Q: A glutamate on a loop, beside a helical surface, marks the site on our target, a DUF1858 domain-containing protein from Nitrospirota bacterium. The binder is an antibody Fv, numbered sequentially along each chain.

Target: MLYNMPVPDGINADTKVSTLFREYPETIDYLLSLGLCECKDTIVMALKEVAKEKGMDLDKLLREVKSRVR

Starting design: VH: DVQLQQSGAELVRPGASVKLSCKASGYDFTSFPMHWVKQTPVHGLEWIGAIFPGSGINAYSQKFKGKATKTADKSSSTAYMELRSLTSEDSAVYYCTIWNLRIGGLDYWGQGTLVTVSS VL: DIVMTQSPKSMSMSVGERVTLSCKASENSIWGPSWYQQKPEQSPKLLIYGDSNRYTGVPDRFTGSGSATDFTLTLSSVQAEDLADYYCGQEGVLSGTFGAGTKLELK

Here is the predicted structure of the unmutated complex.
């Protein structure tokens, strides 16, 4: 497993919350502010599912998440 | 040179409250969760709770809800924990420690604060 | 909500012997377990994180291993300076729990 998936700027609508916690820790404080947690049902959600569940604009959610990775 | 400097030992009477401090230096205080841990000979290490200083979001072990209150002051890079309604069961060493979210472990610990509740 | 069940409670060993400590978690975690060493009058020290990764400065005689919920810490050859209390833990960003600990004593 020498080549793994981290592509630069790999955050999109299908990105899982678990991937953000593990690979993009700069996003964690923001994700917590949305009421997300490290619980089993939340960790497996993609960002598009988070937007739907929280009643958020997906494009805005993606911008907020991406802005923290720099 | 990450450092967590905790406040000095406390000798207090039952029923009082105490507020412990943990001053952080050598890293971005707002970017890493601060955890608090109780230690007694009987129970060993017990997790009290954690706070993310940037947002102030925190959580508590069920055992410590109503006993402990955590806060963080970003301007002084200092975390606080208040213990209320002290009893002899609260006599312990209390640690603040940084959860390193890059690796998933508690890699820097304060020196500990001894709280002795005398009867 | 994770419970860490740690065994044995204590163990008496001679220098040079092989030691195996056990820890069982009630649930999986995305972070993996950690192991801590604590000597008298000192703060705990991180030994192992994420199941099997040695923290900086930890001698290679310490080996973490295991699967989803069953974890071990192995000392290949105990040294006098390894006599301490050992704790397993399962921590997250805003969560945590510890095993009850294992005291490693000189026989």
């Amino acid at each position: 497993m020498l080549y793994n998936m981290p592509v630069p700027d790999g955050i999109n609508a299908d990105t899982k919350v678990s991937t953000l916690f593990r690979e993009y820790p700069e996003t964690i404080d923001y994700l917590l502010s949305l009421g997300l947690c490290e619980c089993k049902d939340t960790i497996v959600m993609a960002l598009k599912e988070v937007a739907k569940e929280k009643g958020m604009d997906l494009d805005k959610l993606l911008r907020e998440v991406k802005s923290r990775v720099r | 040179d990450v450092q967590l400097q905790q406040s000095g030992a406390e000798l207090v009477r039952p029923g009082a409250s105490v507020k412990l401090s943990c001053k952080a230096s050598g890293y971005d205080f707002t970017s890493f969760p601060m955890h608090w841990v109780k230690q007694t000979p009987v129970h060993g290490l017990e997790w009290i709770g954690a706070i993310f200083p940037g947002s102030g979001i925190n959580a508590y072990s069920q055992k410590f809800k109503g006993k402990a209150t955590k806060t963080a002051d970003k301007s002084s890079s200092t975390a606080y924990m208040e213990l209320r309604s002290l009893t002899s069961e609260d006599s312990a060493v209390y640690y603040c420690t940084i959860w390193n979210l890059r690796i998933g472990g508690l890699d820097y610990w304060g020196q500990g604060t001894l709280v002795t509740v005398s009867s | 909500d994770i419970v860490m069940t740690q065994s044995p409670k204590s163990m008496s060993m001679s220098v040079g012997e092989r030691v195996t400590l056990s820890c069982k978690a009630s649930e999986n975690s995305i972070w993996g377990p950690s192991w801590y060493q604590q000597k008298p009058e000192q703060s705990p020290k991180l030994l192992i994180y994420g199941d099997s990764n040695r923290y900086t400065g930890v001698p290679d005689r310490f080996t973490g291993s295991g699967s989803a919920t069953d974890f071990t810490l192995t000392l290949s050859s105990v040294q006098a300076e390894d006599l301490a209390d050992y704790y397993c833990g399962q921590e997250g960003v805003l969560s945590g729990t510890f095993g009850a600990g294992t005291k490693l004593e000189l026989k």

What does the interface look like?

A: The heavy chain meets the target's P25, E26, I28, D29, L32 and S33. The light chain covers F21, R22, I28 and L32 and reaches that glutamate, E38, and nearby K40. All structures here are computed, and every binding outcome is a prediction drawn from them rather than a measurement.

Q: What does the first trial, G to D at light position 92, do?

A: Computed binding goes down sharply. Light G92, in CDR-L3, only grazes target E38, and with aspartate the model cannot place the antibody reliably. The added side chain may crowd the loop or repel the glutamate.

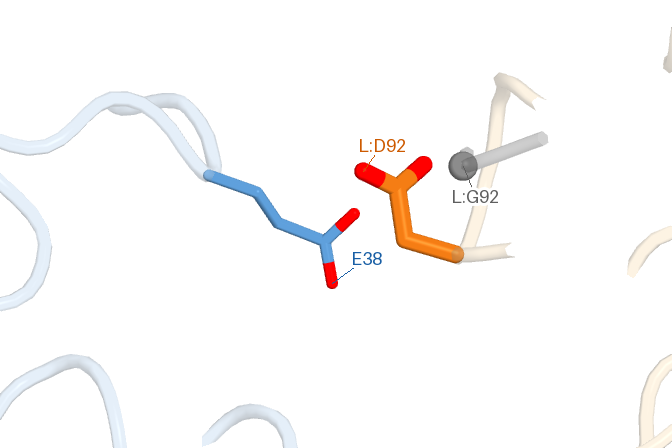
Light G to D at position 92 near target E38, with the old side chain gray, the new one orange and target residues blue. Only one of the repeated predictions is pictured each time, with dashes for its possible hydrogen bonds; the text counts only contacts that most of the models share.

Q: And S to Y at heavy position 55?

A: Predicted affinity is lower. Heavy S55, in CDR-H2, hydrogen bonds to target D29 through both backbone and side chain, whereas tyrosine merely brushes it. The pose shifts, parting heavy F52 from target I28 and heavy R102 from target P25 and E26.

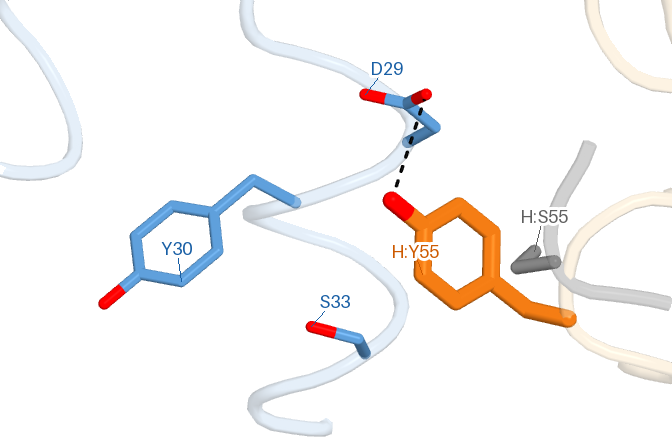
Heavy S to Y at position 55, with target D29, Y30 and S33.

Q: What about L to E at heavy position 101?

A: The variant is far less likely to bind, by the model. Heavy L101, in CDR-H3, rests on target P25, and glutamate leaves no dependable pose. A charge probably suits that nonpolar ring poorly.

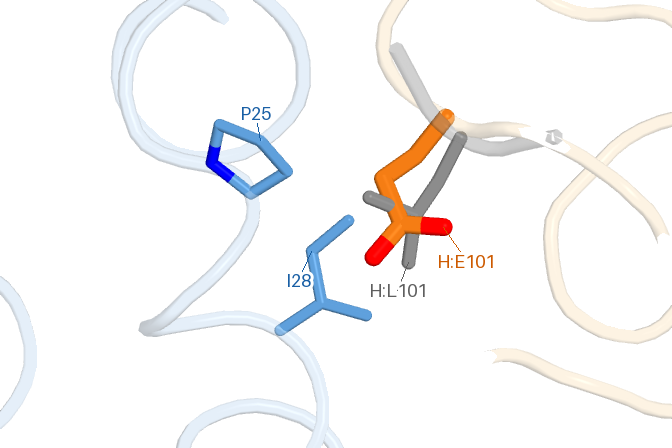
Heavy L to E at position 101, with target P25 and I28.

Q: How does S to F at heavy position 55 fare?

A: It is predicted to diminish binding. Phenylalanine lies against target D29 without serine's hydrogen bonds, and heavy F52 loses contact with that aspartate. Both aromatic replacements suggest that D29 prefers a small hydrogen-bond donor here.

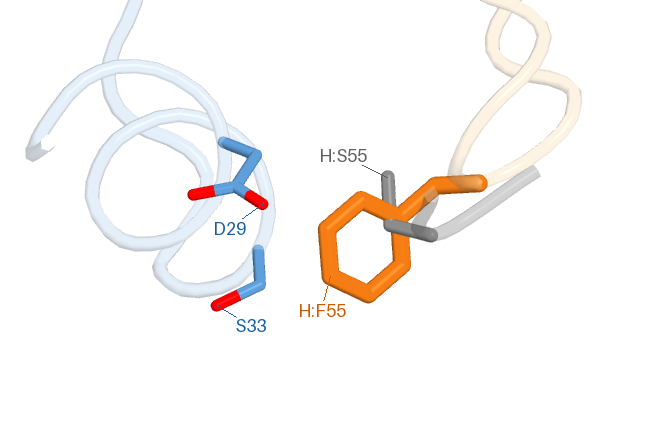
Heavy S to F at position 55, with target D29 and S33.

Q: Next door, G to A at heavy position 54?

A: Computed binding is about unchanged. Either residue only skims target D29. The backbone hydrogen bond from heavy S55 to D29 disappears, at little apparent cost. The starting design remains the incumbent, the best so far.

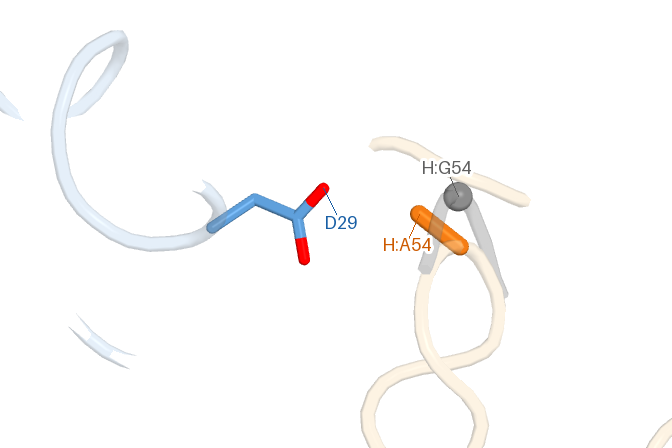
Heavy G to A at position 54, with target D29.

Q: Suppose F to Y at heavy position 52 comes with I to P at light position 30?

A: Predicted affinity is much lower. Heavy F52 sits against target I28, D29 and L32, and light I30 against R22, but the variant has no trustworthy pose. A buried hydroxyl or a proline-constrained CDR-L1 could be responsible; this trial cannot separate them.

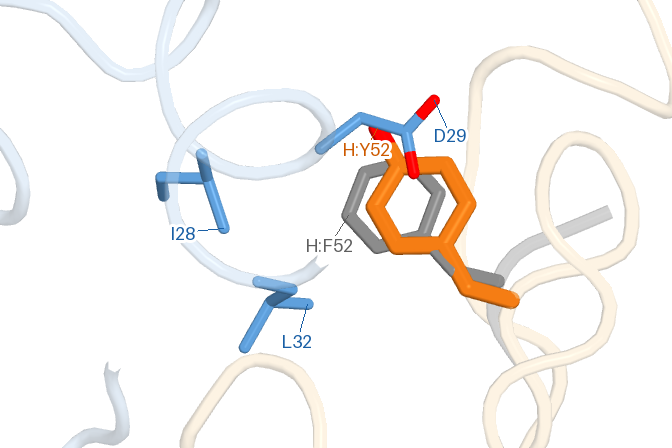
Heavy F to Y at position 52, with target I28, D29 and L32.

Q: What happens with I to F at light position 30?

A: Computed binding goes up, making this the incumbent. Where isoleucine meets only target R22, phenylalanine spreads across S18, F21, R22 and I43 and adds a backbone hydrogen bond to R22. The broad ring seems to fill this patch better. Neighbors adjust: light W31 trades target R22 for I28, light V93 takes over L32 from heavy F52, and light E27 loses its salt bridge to K40.

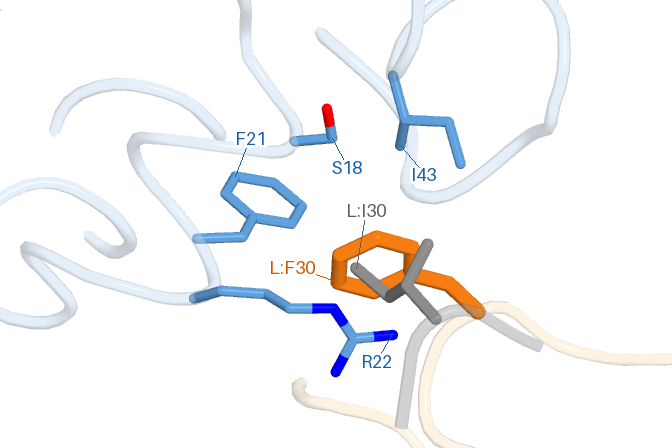
Light I to F at position 30, with target S18, F21, R22 and I43.

Q: And V to K at light position 93?

A: That is predicted to diminish binding greatly. Light V93 nestles against target I28, L32 and E38, with a backbone hydrogen bond to E38. Lysine yields no reliable pose. Although a glutamate is close, a long, charged side chain probably fits badly among the hydrophobic residues.

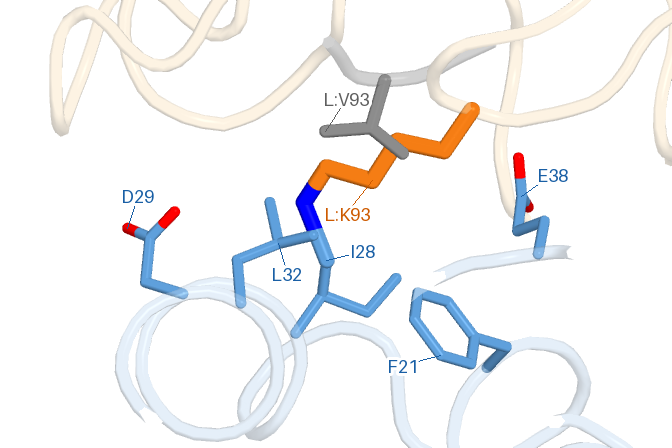
Light V to K at position 93, with target F21, I28, D29, L32 and E38.

Q: What of W to F at heavy position 99, together with W to Y at light position 31?

A: This design is more likely to bind, by the model, and becomes the incumbent. Heavy position 99, in CDR-H3, has no lasting target contact either way. Light W31 touches target F21 and I28 and hydrogen bonds to E38, while tyrosine simply leans on E38.

Elsewhere, heavy F52 regains target L32 from light V93, heavy I57 meets S33 and light F30 reaches E38, though light L94 loses a backbone hydrogen bond to E38. Smaller rings may let the loops settle, but neither mutation can be credited alone.

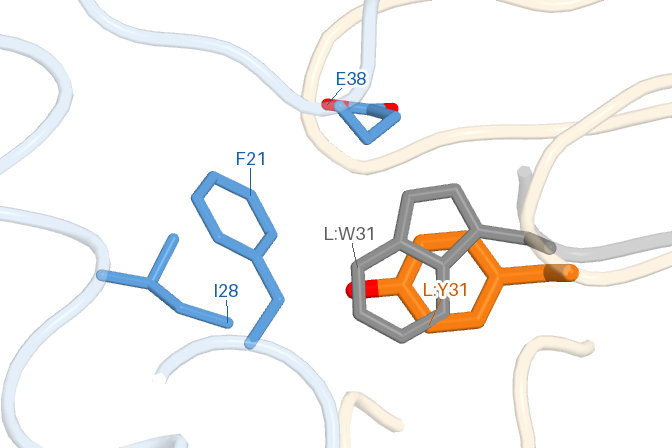
Light W to Y at position 31, with target F21, I28 and E38.

Q: Now I to R at heavy position 57, with F to V at light position 30?

A: Computed binding goes down steeply. In the incumbent, heavy I57 covers target L32 and S33, and light F30 spans the patch around F21. The variant finds no credible pose. Either the added charge or the missing ring might account for that.

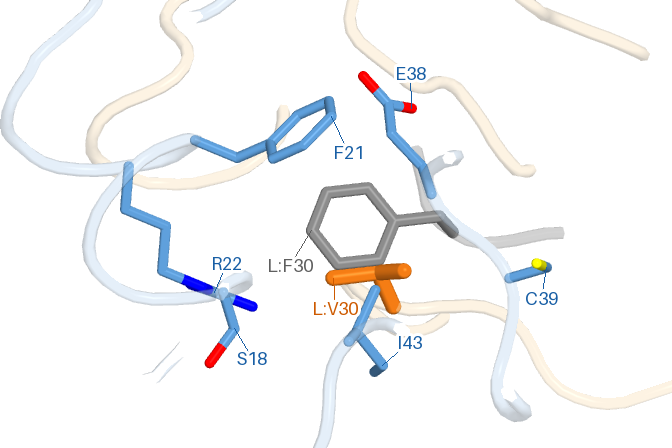
Light F to V at position 30, with target S18, F21, R22, E38, C39 and I43.

Q: What does S to H at light position 95 bring?

A: Predicted affinity is much the same, so the incumbent stays. Serine hardly reaches target E38, while histidine hydrogen bonds to it. That bond may do little more than replace bonds to water.

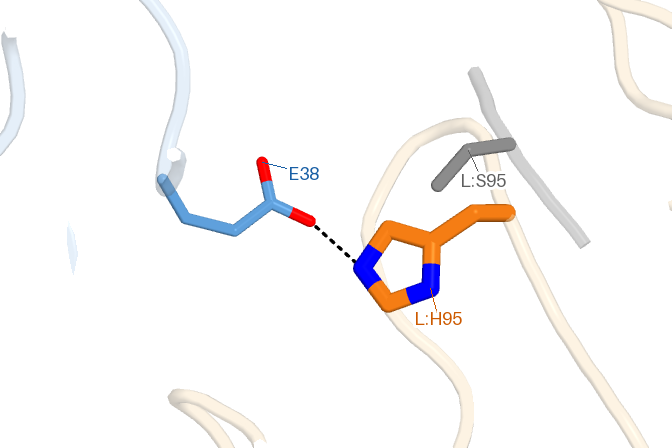
Light S to H at position 95, with target E38.

Q: How about G to S at heavy position 54, plus Y to N at light position 31?

A: The model makes binding far less likely. Heavy G54 lightly touches target D29 and light Y31 lies against E38; with both replaced, the pose is uncertain. Since alanine is tolerated at heavy 54, the lost ring is the likelier cause, but neither mutation is tested alone.

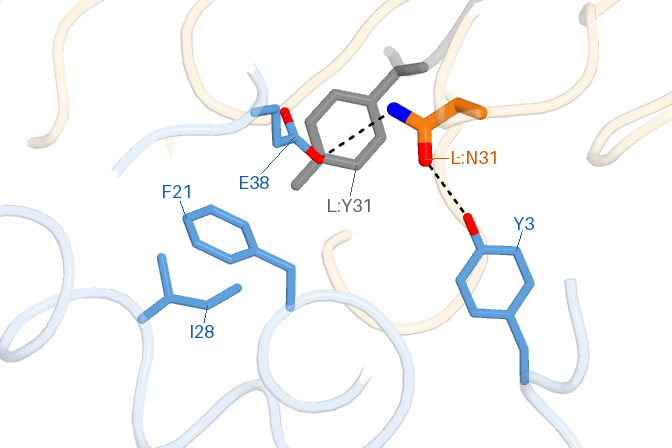
Light Y to N at position 31, with target Y3, F21, I28 and E38.

Q: And F to L at heavy position 52?

A: Predicted affinity is far lower. Phenylalanine presses against target D29 and L32, and leucine gives no settled pose. Being hydrophobic is apparently not enough here; the ring's size and flat shape probably matter.

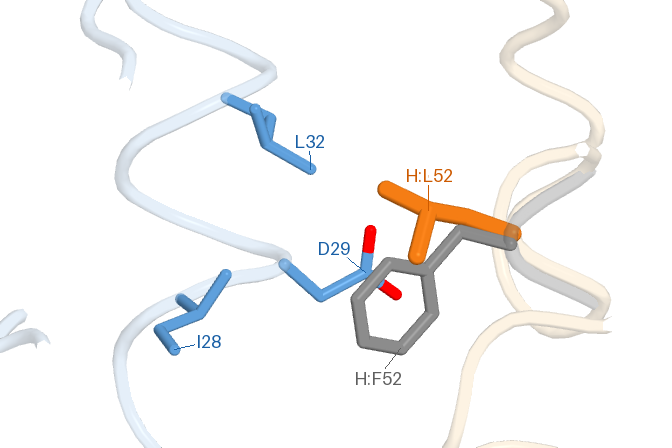
Heavy F to L at position 52, laid onto the incumbent's pose, with target I28, D29 and L32.

Q: What does F to V at light position 30 do by itself?

A: It is predicted to diminish binding severely. Valine keeps target I43 but gives up S18, F21, R22, E38 and the backbone hydrogen bond to R22. Light Y31 leaves target E38 and hydrogen bonds to the F21 backbone. Valine seems too short to span the patch. It could also explain the earlier loss alongside heavy R57, whose own effect stays unknown.

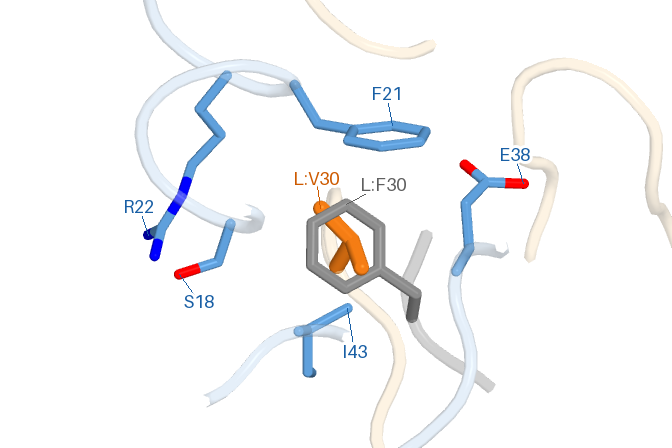
Light F to V at position 30, with target S18, F21, R22, E38 and I43.

Q: What about I to Q at heavy position 57?

A: Computed binding holds roughly level, and the mutation is not kept. Glutamine retains target L32, lets go of S33 and hydrogen bonds to the side chain and backbone of D29. Polar and nonpolar contacts appear to trade evenly here.

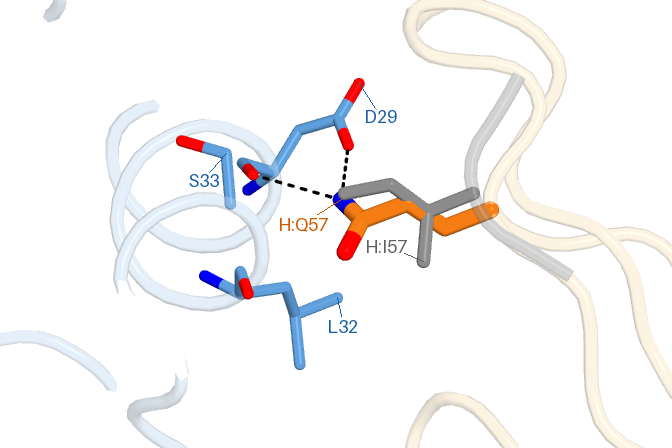
Heavy I to Q at position 57, with target D29, L32 and S33.

Q: And F to D at heavy position 32?

A: It is predicted to boost binding, and is carried forward. Neither residue at this CDR-H1 position holds a steady contact with the target, and heavy R102 loses its salt bridge to target E26. The contacts do not explain the gain.

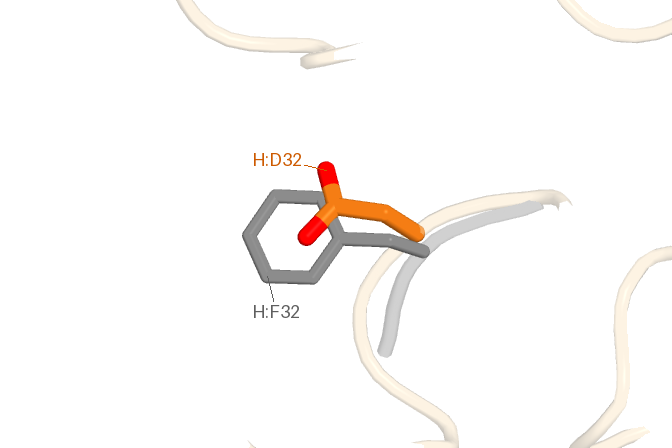
Heavy F to D at position 32, with no target residue close enough to draw.

Q: Which design is best overall?

A: This incumbent, with much higher predicted affinity than the start and a confidently modeled interface. It carries F to D at heavy 32, W to F at heavy 99, I to F at light 30 and W to Y at light 31.

Final design: VH: DVQLQQSGAELVRPGASVKLSCKASGYDFTSDPMHWVKQTPVHGLEWIGAIFPGSGINAYSQKFKGKATKTADKSSSTAYMELRSLTSEDSAVYYCTIFNLRIGGLDYWGQGTLVTVSS VL: DIVMTQSPKSMSMSVGERVTLSCKASENSFYGPSWYQQKPEQSPKLLIYGDSNRYTGVPDRFTGSGSATDFTLTLSSVQAEDLADYYCGQEGVLSGTFGAGTKLELK

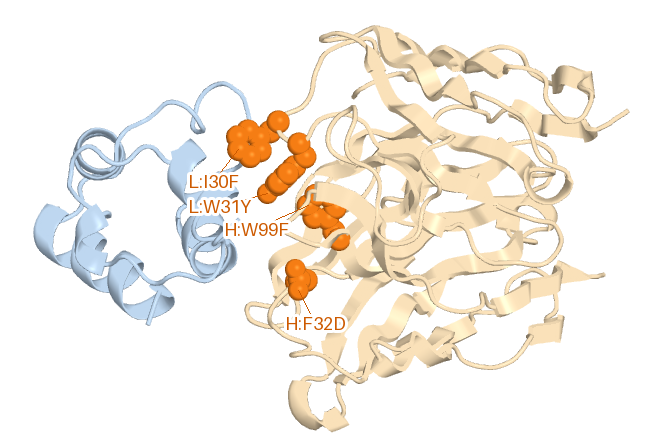
The whole final complex, with the target pale blue, the binder pale orange and side chains that differ from the start as orange spheres.

Q: So what does this target want from a binder?

A: The predictions favor phenylalanine at light 30, over target S18, F21, R22, E38 and I43, and at heavy 52, against D29 and L32. They favor nonpolar side chains beside target I28, from light V93 and heavy L101, and small, polar heavy S55 bonding to D29.

Light Y31 against target E38, light L94 against L32 and the restored salt bridge from light E27 to K40 complete the interface, along with heavy 57, which accepts isoleucine or glutamine. Heavy D32 and F99 belong to the favored design without steady target contacts.

The predictions disfavor aliphatic replacements for the phenylalanines at light 30 and heavy 52, bulky rings at heavy 55, and the charges tried at light 92, light 93 and heavy 101. Extra hydrogen bonds to target D29 or E38 bring no clear computed gain on their own.